# Designing a minibinder against an actinomycete response regulator

The target is a response regulator transcription factor from Actinomycetes, possibly a single domain of the full protein.

Target sequence: MTADVQVWIVDDRPAFRRVAAAMISVSAGFTVAGEAASGEDAVELIRTRFGDETGLILMDINMPGIGGIEATRRIRDRHPELAVVLMSTYDTSDLPEEVSQCGAAGYVHKEALTPQLLTRLWRDLSPPTAPFRFRTPPL

The starting binder has 92 residues: GESAEEVAARILDRRSAFLKKRYGSKRSPAFLRYASAIITGVEVYFEIRERGDDDDDSRSLLRMLRRFFREAFAGSPELRSALDAIFERALR

Folding the sequences together gives this model.
């Protein structure tokens, strides 16, 4: 019996985190493991709270401070087993090259985040250490 | 107008049989998680509407919620039509 994928939600908007957590809570095979409001808080949260579980981080790109791309680099450097998927409202055709080069396993458009997307995303990220492999389909 | 709890109650009442069939009794952990997620989504919808927020982030949240509800209630065309009307008002 495979344990649930532990999901960490990183976004500076409380309303987004509420909705994302609700969606993850109804997604079979996934559990909300934690939330952070900034890249800096995410790096610290993972350092102190992440154990040996199977983990997925949904990381917003556009946050004040270090932001999602730099947070991804720091987390992946220390925890290469954690899958990090970046999120934003930008079209994938407009993403900076750093998105595919920071160690993220993929990218999703925030509006496309649903239980069905989570299932497809996780299936396509196996193994979770693989280079950038997943992008949301067009909206 | 109608409060977030009143809208959520109407949605849950209309779809109680659907959710019961899919998740068992109304008191099962799975059913309670779905009810909670629906209530959360409706609360966020009305928070955006009451504040009059029309920025890109608020509109993106409304579209995310619309997609979530459409997926959650894909088996009920009547509920999907009602939900579409609610979100059309908010995104107009």
């Amino acid at each position: 019996m495979t344990a649930d994928v532990q999901v960490w939600i990183v976004d500076d908007r409380p309303a987004f985190r509420r909705v994302a957590a609700a969606m993850i809570s109804v997604s079979a095979g996934f559990t909300v493991a934690g939330e952070a409001a900034s890249g800096e808080d995410a790096v610290e949260l993972i350092r102190t709270r992440f154990g040996d579980e199977t983990g997925l981080i949904l990381m917003d790109i556009n946050m004040p401070g270090i932001g999602g791309i730099e947070a991804t680099r720091r987390i992946r450097d220390r925890h290469p087993e954690l899958a990090v998927v970046l999120m934003s409202t930008y079209d994938t055709s407009d993403l900076p090259e750093e998105v595919s080069q920071c160690g993220a396993a993929g990218y999703v458009h925030k509006e496309a985040l649903t239980p069905q997307l989570l299932t497809r995303l996780w299936r396509d990220l196996s193994p979770p250490t693989a280079p950038f492999r997943f992008r949301t389909p067009p909206l | 107008g109608e409060s977030a709890e009143e809208v959520a109650a109407r949605i849950l009442d209309r779809r109680s049989a659907f959710l019961k069939k899919r998740y068992g009794s109304k008191r099962s952990p799975a059913f309670l998680r779905y009810a909670s997620a629906i209530i959360t989504g409706v609360e966020v919808y009305f928070e955006i509407r009451e504040r009059g927020d029309d920025d890109d982030d608020s509109r993106s949240l409304l579209r995310m919620l619309r997609r979530f509800f459409r997926e959650a209630f894909a088996g009920s065309p009547e509920l999907r039509s009602a939900l579409d009307a609610i979100f059309e008002r908010a995104l107009r």

The site spans the target helix from Ala15 to Val26, the nearby loop residue Arg13, and the stretch from Lys110 to Gln116. The binder meets it with helices 2 and 3. All structures and binding effects here are computed predictions, not measurements. Each step mutates the best design so far and is compared with it.

## Step 1

What does p.Phe68Leu do in binder helix 3?

Prediction: The mutation is predicted to be beneficial and is carried forward. Phe68 lies against target Met23, Val26 and Pro115, whereas leucine touches Met23 and Thr114. Some contacts elsewhere disappear, including binder Tyr34 with target Val26, so the gain may reflect a better fit for the smaller hydrophobic side chain.

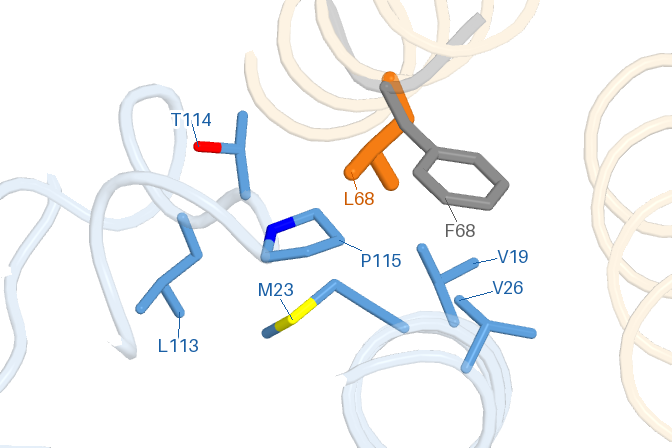
The p.Phe68Leu site near target Met23, Val26, Thr114 and Pro115, with the old side chain gray, the new one orange and target residues blue. Only one of the repeated predictions is pictured each time, with dashes for its possible hydrogen bonds; the text goes by what most predictions agree on, which may be fewer bonds.

## Step 2

How does p.Glu71Asp fare, further along helix 3?

Prediction: A strongly deleterious effect is predicted. Glu71 hydrogen-bonds to target Gln116, while aspartate finds no lasting partner. The charge is unchanged, so the shorter reach is the likely problem.

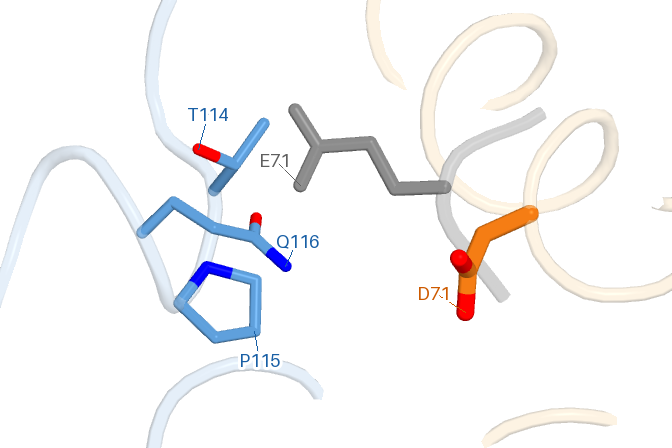
The p.Glu71Asp site beside target Thr114, Pro115 and Gln116.

## Step 3

What follows from p.Met64Asp in helix 3?

Prediction: This is predicted to be strongly deleterious. Met64 nestles among target Phe16, Val19 and Leu113, and with aspartate the binder cannot be placed reliably. Burying a charge in this hydrophobic patch is probably costly.

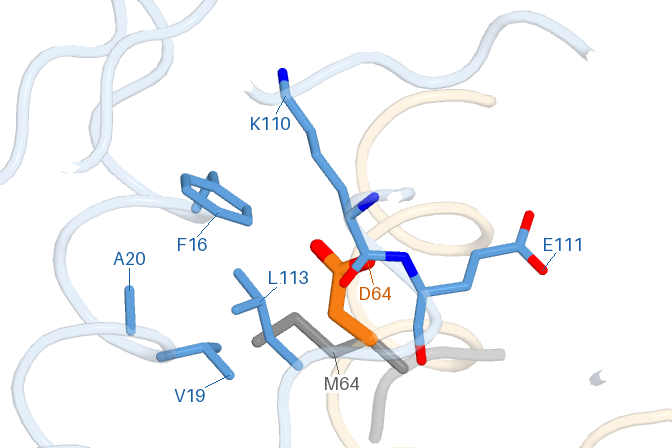
The p.Met64Asp variant overlaid on the earlier pose, near target Phe16, Val19 and Leu113.

## Step 4

What is the effect of p.Ser58Trp in helix 3?

Prediction: The predicted effect is strongly deleterious. Ser58 only grazes target Arg13, yet tryptophan leaves the binding arrangement uncertain. The large ring may not fit, though so faint an original contact explains little.

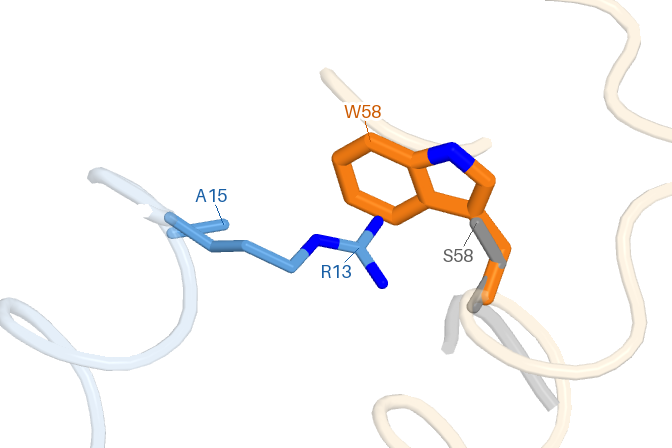
The p.Ser58Trp site with target Arg13 and Ala15.

## Step 5

What happens with p.Val44Ile + p.Leu65Trp, in helices 2 and 3?

Prediction: Together they are predicted to be strongly deleterious. Both original residues rest on target Val19, and the variant has no dependable placement. Enlarging both may crowd that spot, but neither mutation can be blamed alone.

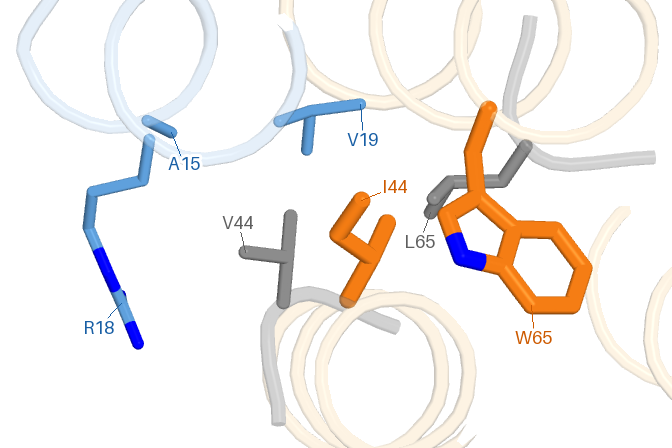
The p.Val44Ile + p.Leu65Trp variant overlaid on the earlier pose, near target Ala15, Arg18 and Val19.

## Step 6

How does helix 3 respond to p.Asp57Arg + p.Ser58Pro?

Prediction: The pair is predicted to be strongly deleterious. Asp57 forms a salt bridge with target Arg13, which Ser58 brushes, and the variant yields no trustworthy complex. Arginine could repel Arg13, and proline could distort the helix.

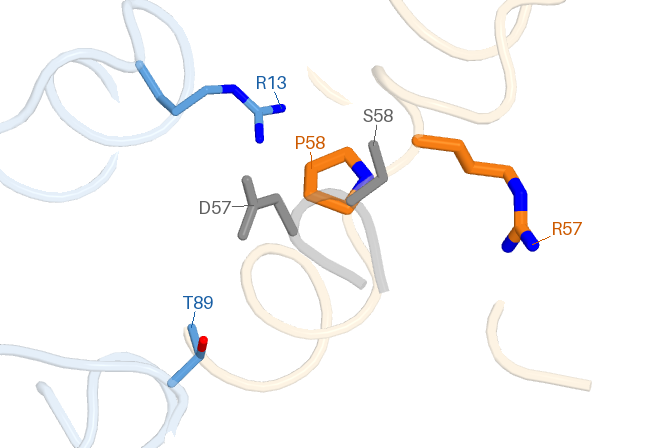
The p.Asp57Arg + p.Ser58Pro variant overlaid on the earlier pose, near target Arg13 and Thr89.

## Step 7

What about p.Glu43Ala + p.Leu65Tyr, in helices 2 and 3?

Prediction: A strongly deleterious result is predicted, with the binder's position unresolved. Alanine cannot make Glu43's salt bridge to target Arg18, and tyrosine puts a ring where Leu65 meets target Val19. Step 5 also put an aromatic at position 65, but both cases involve a second mutation.

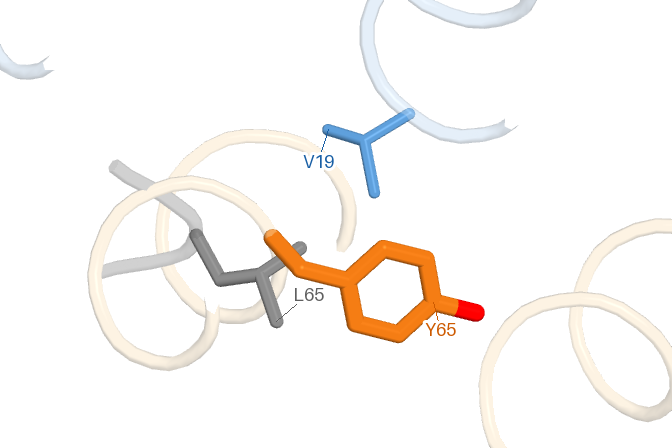
The p.Leu65Tyr site next to target Val19.

## Step 8

What does p.Met64Asn + p.Leu68His do in helix 3?

Prediction: The combination is predicted to be strongly deleterious, and the binder shifts. Asn64 leaves target Phe16, Val19 and Leu113, hydrogen-bonding to the Glu111 backbone and touching Thr114. His68 trades target Met23 and Thr114 for Val26 and Pro115.

Binder Asp55 gains a salt bridge to target Arg13, but helix 2 loses contacts with target Arg18, Ala22 and Ser25. The new polar bonds apparently cannot replace the hydrophobic packing.

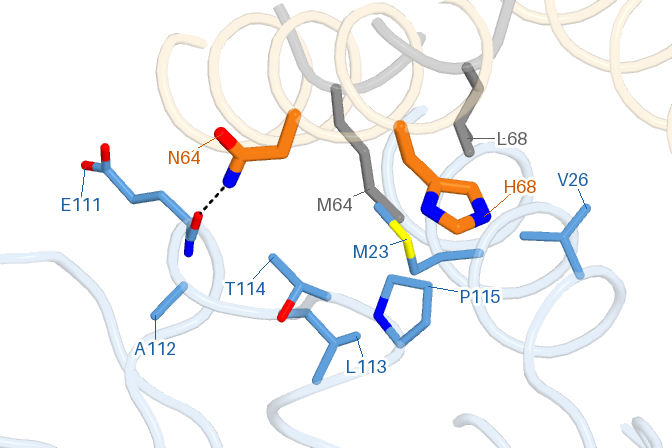
The p.Met64Asn + p.Leu68His sites, with the old binder overlaid on the new pose, near target Met23, Val26, Glu111, Thr114 and Pro115.

## Step 9

How does p.Arg63Ser in helix 3 affect binding?

Prediction: It is predicted to be strongly deleterious. Arg63 lies along target Glu111 and forms a salt bridge with it, while serine makes no stable contact. Binder Arg67 and Leu68 also lose touch with target Ala112 and Thr114, respectively, suggesting that the charge pair steadies this side of the interface.

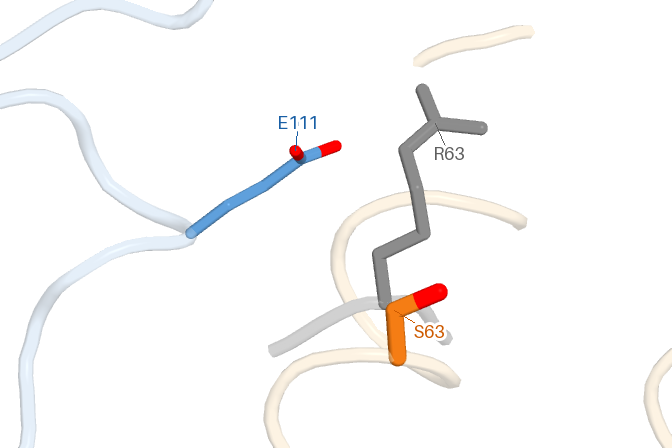
The p.Arg63Ser site facing target Glu111.

## Step 10

What comes of p.Met64Leu + p.Glu88Asp, in helices 3 and 4?

Prediction: The pair is predicted to be beneficial, and both mutations are kept. Leu64 retains methionine's contacts with target Phe16, Val19 and Leu113 and adds Glu111. Binder Asp55 also gains a salt bridge to target Arg13. Position 88 has no steady target contact before or after. Leucine plausibly suits the hydrophobic patch, but its contribution is not isolated.

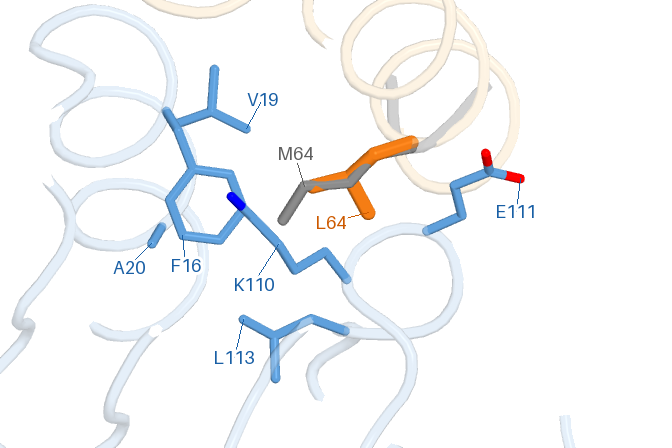
The p.Met64Leu site among target Phe16, Val19, Glu111 and Leu113.

## Step 11

What is the outcome of p.Leu61Val in helix 3?

Prediction: The change is predicted to be neutral and is not kept. Leu61 covers target Ala15, Phe16 and Val19, and the shorter valine misses Val19. Small rearrangements may compensate, such as binder Leu68 meeting target Ala22 in place of Thr114.

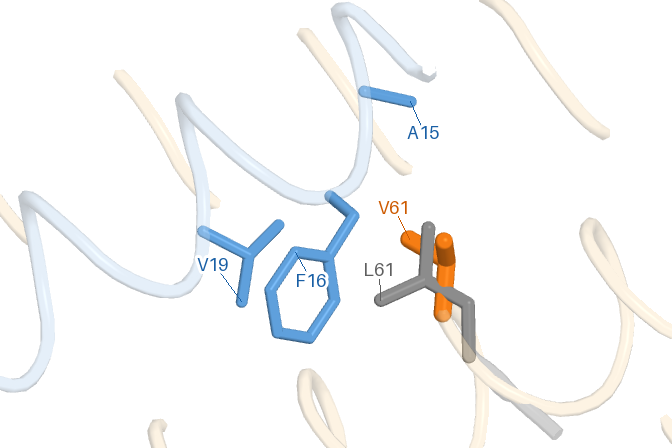
The p.Leu61Val site with target Ala15, Phe16 and Val19.

## Step 12

What does p.Phe31Tyr do in helix 2?

Prediction: A beneficial effect is predicted, and Tyr31 joins the best design so far. The mutation adds a hydroxyl to the ring, but neither residue touches the target consistently, so the contacts do not explain the gain.

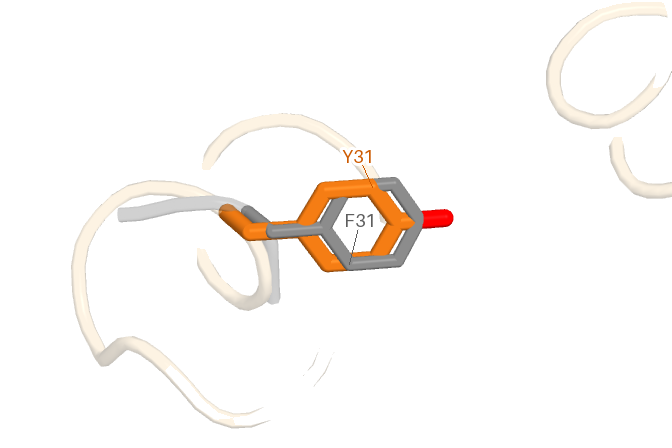
The p.Phe31Tyr site, with no target residue close enough to draw.

## Step 13

How does p.Ser60His fare in helix 3?

Prediction: The predicted effect is neutral, so serine stays. Histidine preserves Ser60's packing and hydrogen bond with target Glu111 and also reaches Thr89. There seems to be room for a larger side chain, with no clear reward.

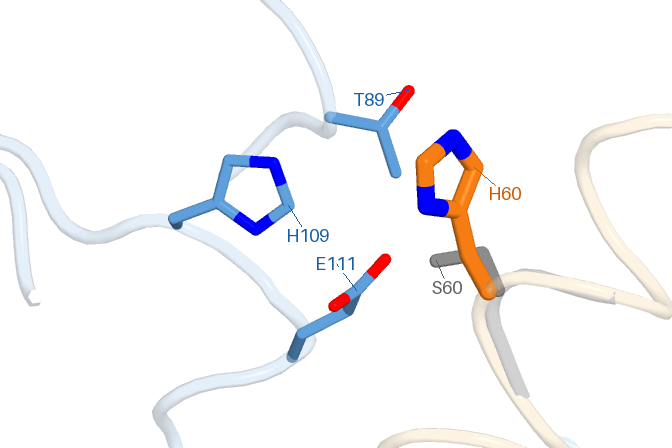
The p.Ser60His site near target Thr89, His109 and Glu111.

## Step 14

What does p.Leu61Val do now that binder Tyr31 is present?

Prediction: This time it is predicted to be deleterious. Valine again misses target Val19, and now binder Thr40 also loses target Ala22, although binder Glu71 gains a hydrogen bond to target Gln116. Why the outcome differs from step 11 is unclear, but neither step favors shortening Leu61.

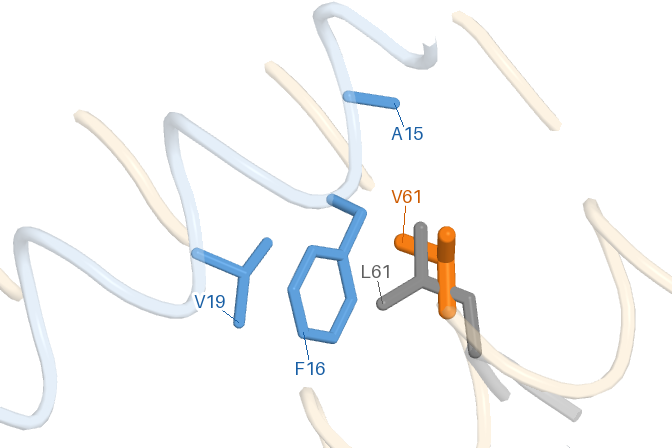
The p.Leu61Val site beside target Ala15, Phe16 and Val19.

## Step 15

What follows from p.Arg67Asn in helix 3?

Prediction: It is predicted to be neutral, and arginine remains. Asparagine keeps the hydrogen bond to the target Glu111 backbone but gives up packing against Ala112 and Thr114. New hydrogen bonds from binder Glu71 to target Thr114 and the Gln116 backbone may offset that loss.

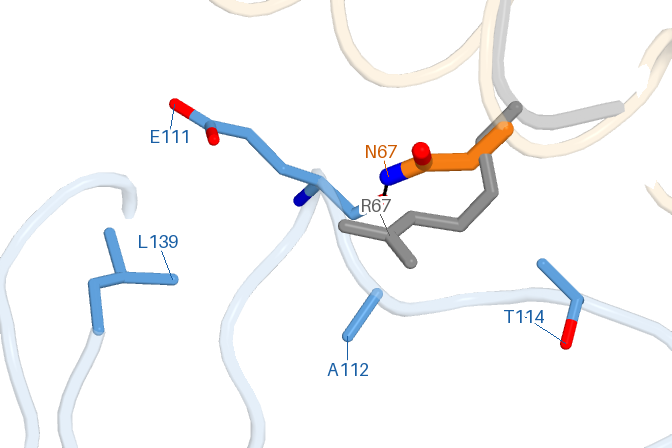
The p.Arg67Asn site near target Glu111, Ala112 and Thr114.

## Step 16

What happens with p.Arg33Leu + p.Leu65Trp, in helices 2 and 3?

Prediction: The outcome is predicted to be strongly deleterious, with no reliable binding arrangement. Leucine's side chain cannot reproduce Arg33's hydrogen bond to the target Ser25 backbone, and tryptophan may again crowd target Val19. Aromatics at position 65 have fared poorly with different partners, which implicates them without isolating the cause.

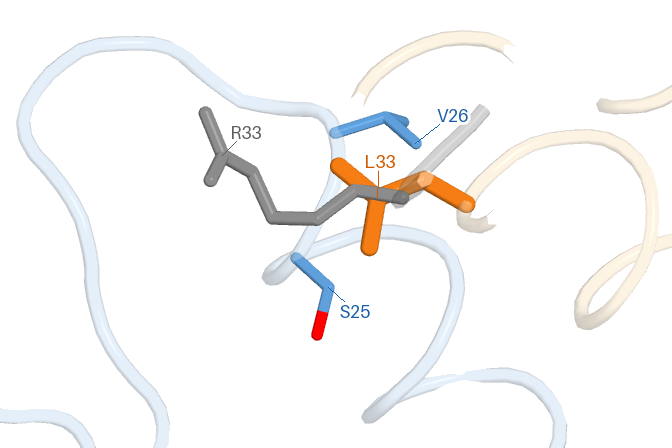
The p.Arg33Leu site with target Ser25 and Val26.

## Step 17

What is the effect of p.Arg66Lys in helix 3?

Prediction: A neutral result is predicted, and the mutation is not adopted. The charge is conserved and neither side chain engages the target steadily, which probably explains the tolerance.

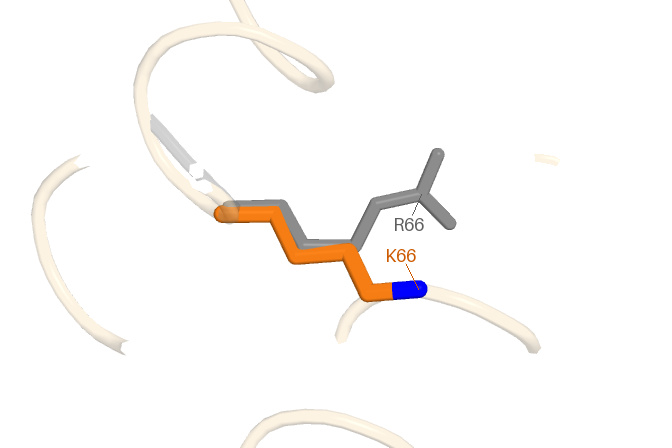
The p.Arg66Lys site, with no target residue near enough to show.

## Step 18

How does p.Leu68Lys fare in helix 3?

Prediction: Lysine is predicted to be strongly deleterious. Leu68 sits against target Met23 and Thr114, and the variant cannot be positioned with confidence. A charge probably suits this largely nonpolar surface poorly, consistent with the result for polar histidine in step 8.

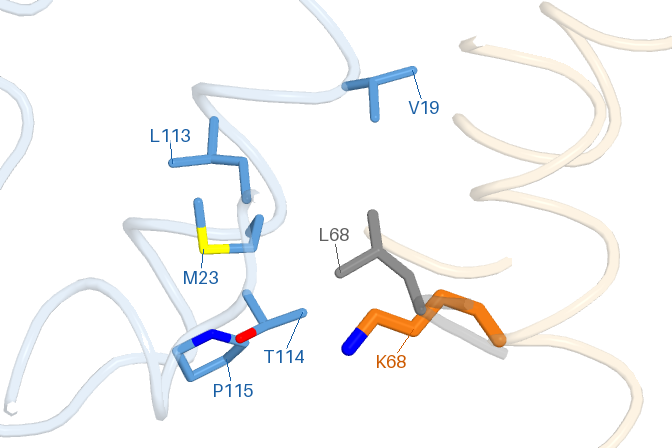
The p.Leu68Lys site near target Met23, Leu113 and Thr114.

## Step 19

What does p.Ser60Val do in helix 3?

Prediction: It is predicted to be neutral, so Ser60 is retained. Valine loses the hydrogen bond to target Glu111 but touches Thr89, Lys110 and Glu111. That hydrogen bond appears replaceable by packing.

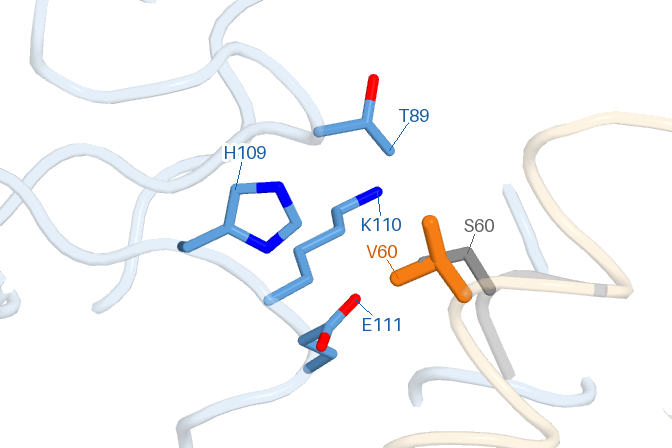
The p.Ser60Val site among target Thr89, Lys110 and Glu111.

## The resulting design

The best design overall comes from step 12 and carries p.Phe31Tyr + p.Met64Leu + p.Phe68Leu + p.Glu88Asp. It is predicted to be a large improvement on the start, with a confidently modeled interface.

Final sequence: GESAEEVAARILDRRSAFLKKRYGSKRSPAYLRYASAIITGVEVYFEIRERGDDDDDSRSLLRLLRRLFREAFAGSPELRSALDAIFDRALR

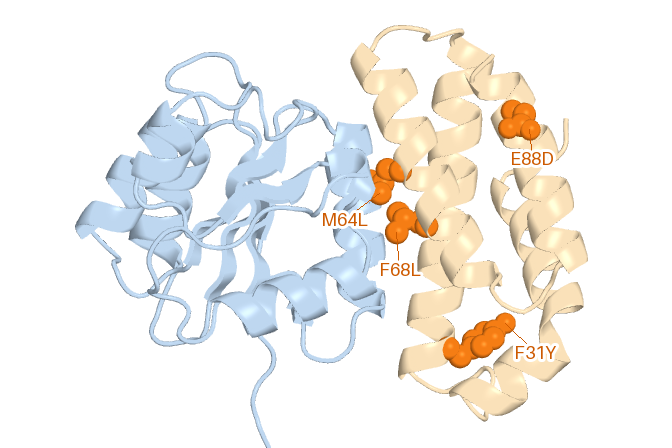
The final complex, with the target pale blue, the binder pale orange and side chains that differ from the start shown as orange spheres.

## What this target wants from a binder

The predictions favor a center of medium-sized hydrophobic side chains. Binder Leu61, Leu64, Leu65 and Leu68 cover target Ala15, Phe16, Val19, Met23 and Leu113, while binder Ala37, Thr40 and Val44 line the target helix around Arg18, Val19 and Ala22.

Around that center, they favor complementary charges: binder Asp57 for target Arg13, Glu43 and Glu47 for target Arg18, and Arg63 for target Glu111. Of these, only Arg63 is tested alone. Binder Arg33 and Arg67 add hydrogen bonds to the target backbone. Position 71 favors glutamate over aspartate, although it makes no steady contact in the final model. Tyr31 is favored for reasons the contacts leave open, and positions 60, 66 and 67 tolerate the substitutions tried.

The predictions argue against charged or polar residues at binder positions 64 and 68, tryptophan at 58, serine at 63, shortening Leu61 and, on evidence from paired mutations only, aromatic rings at 65.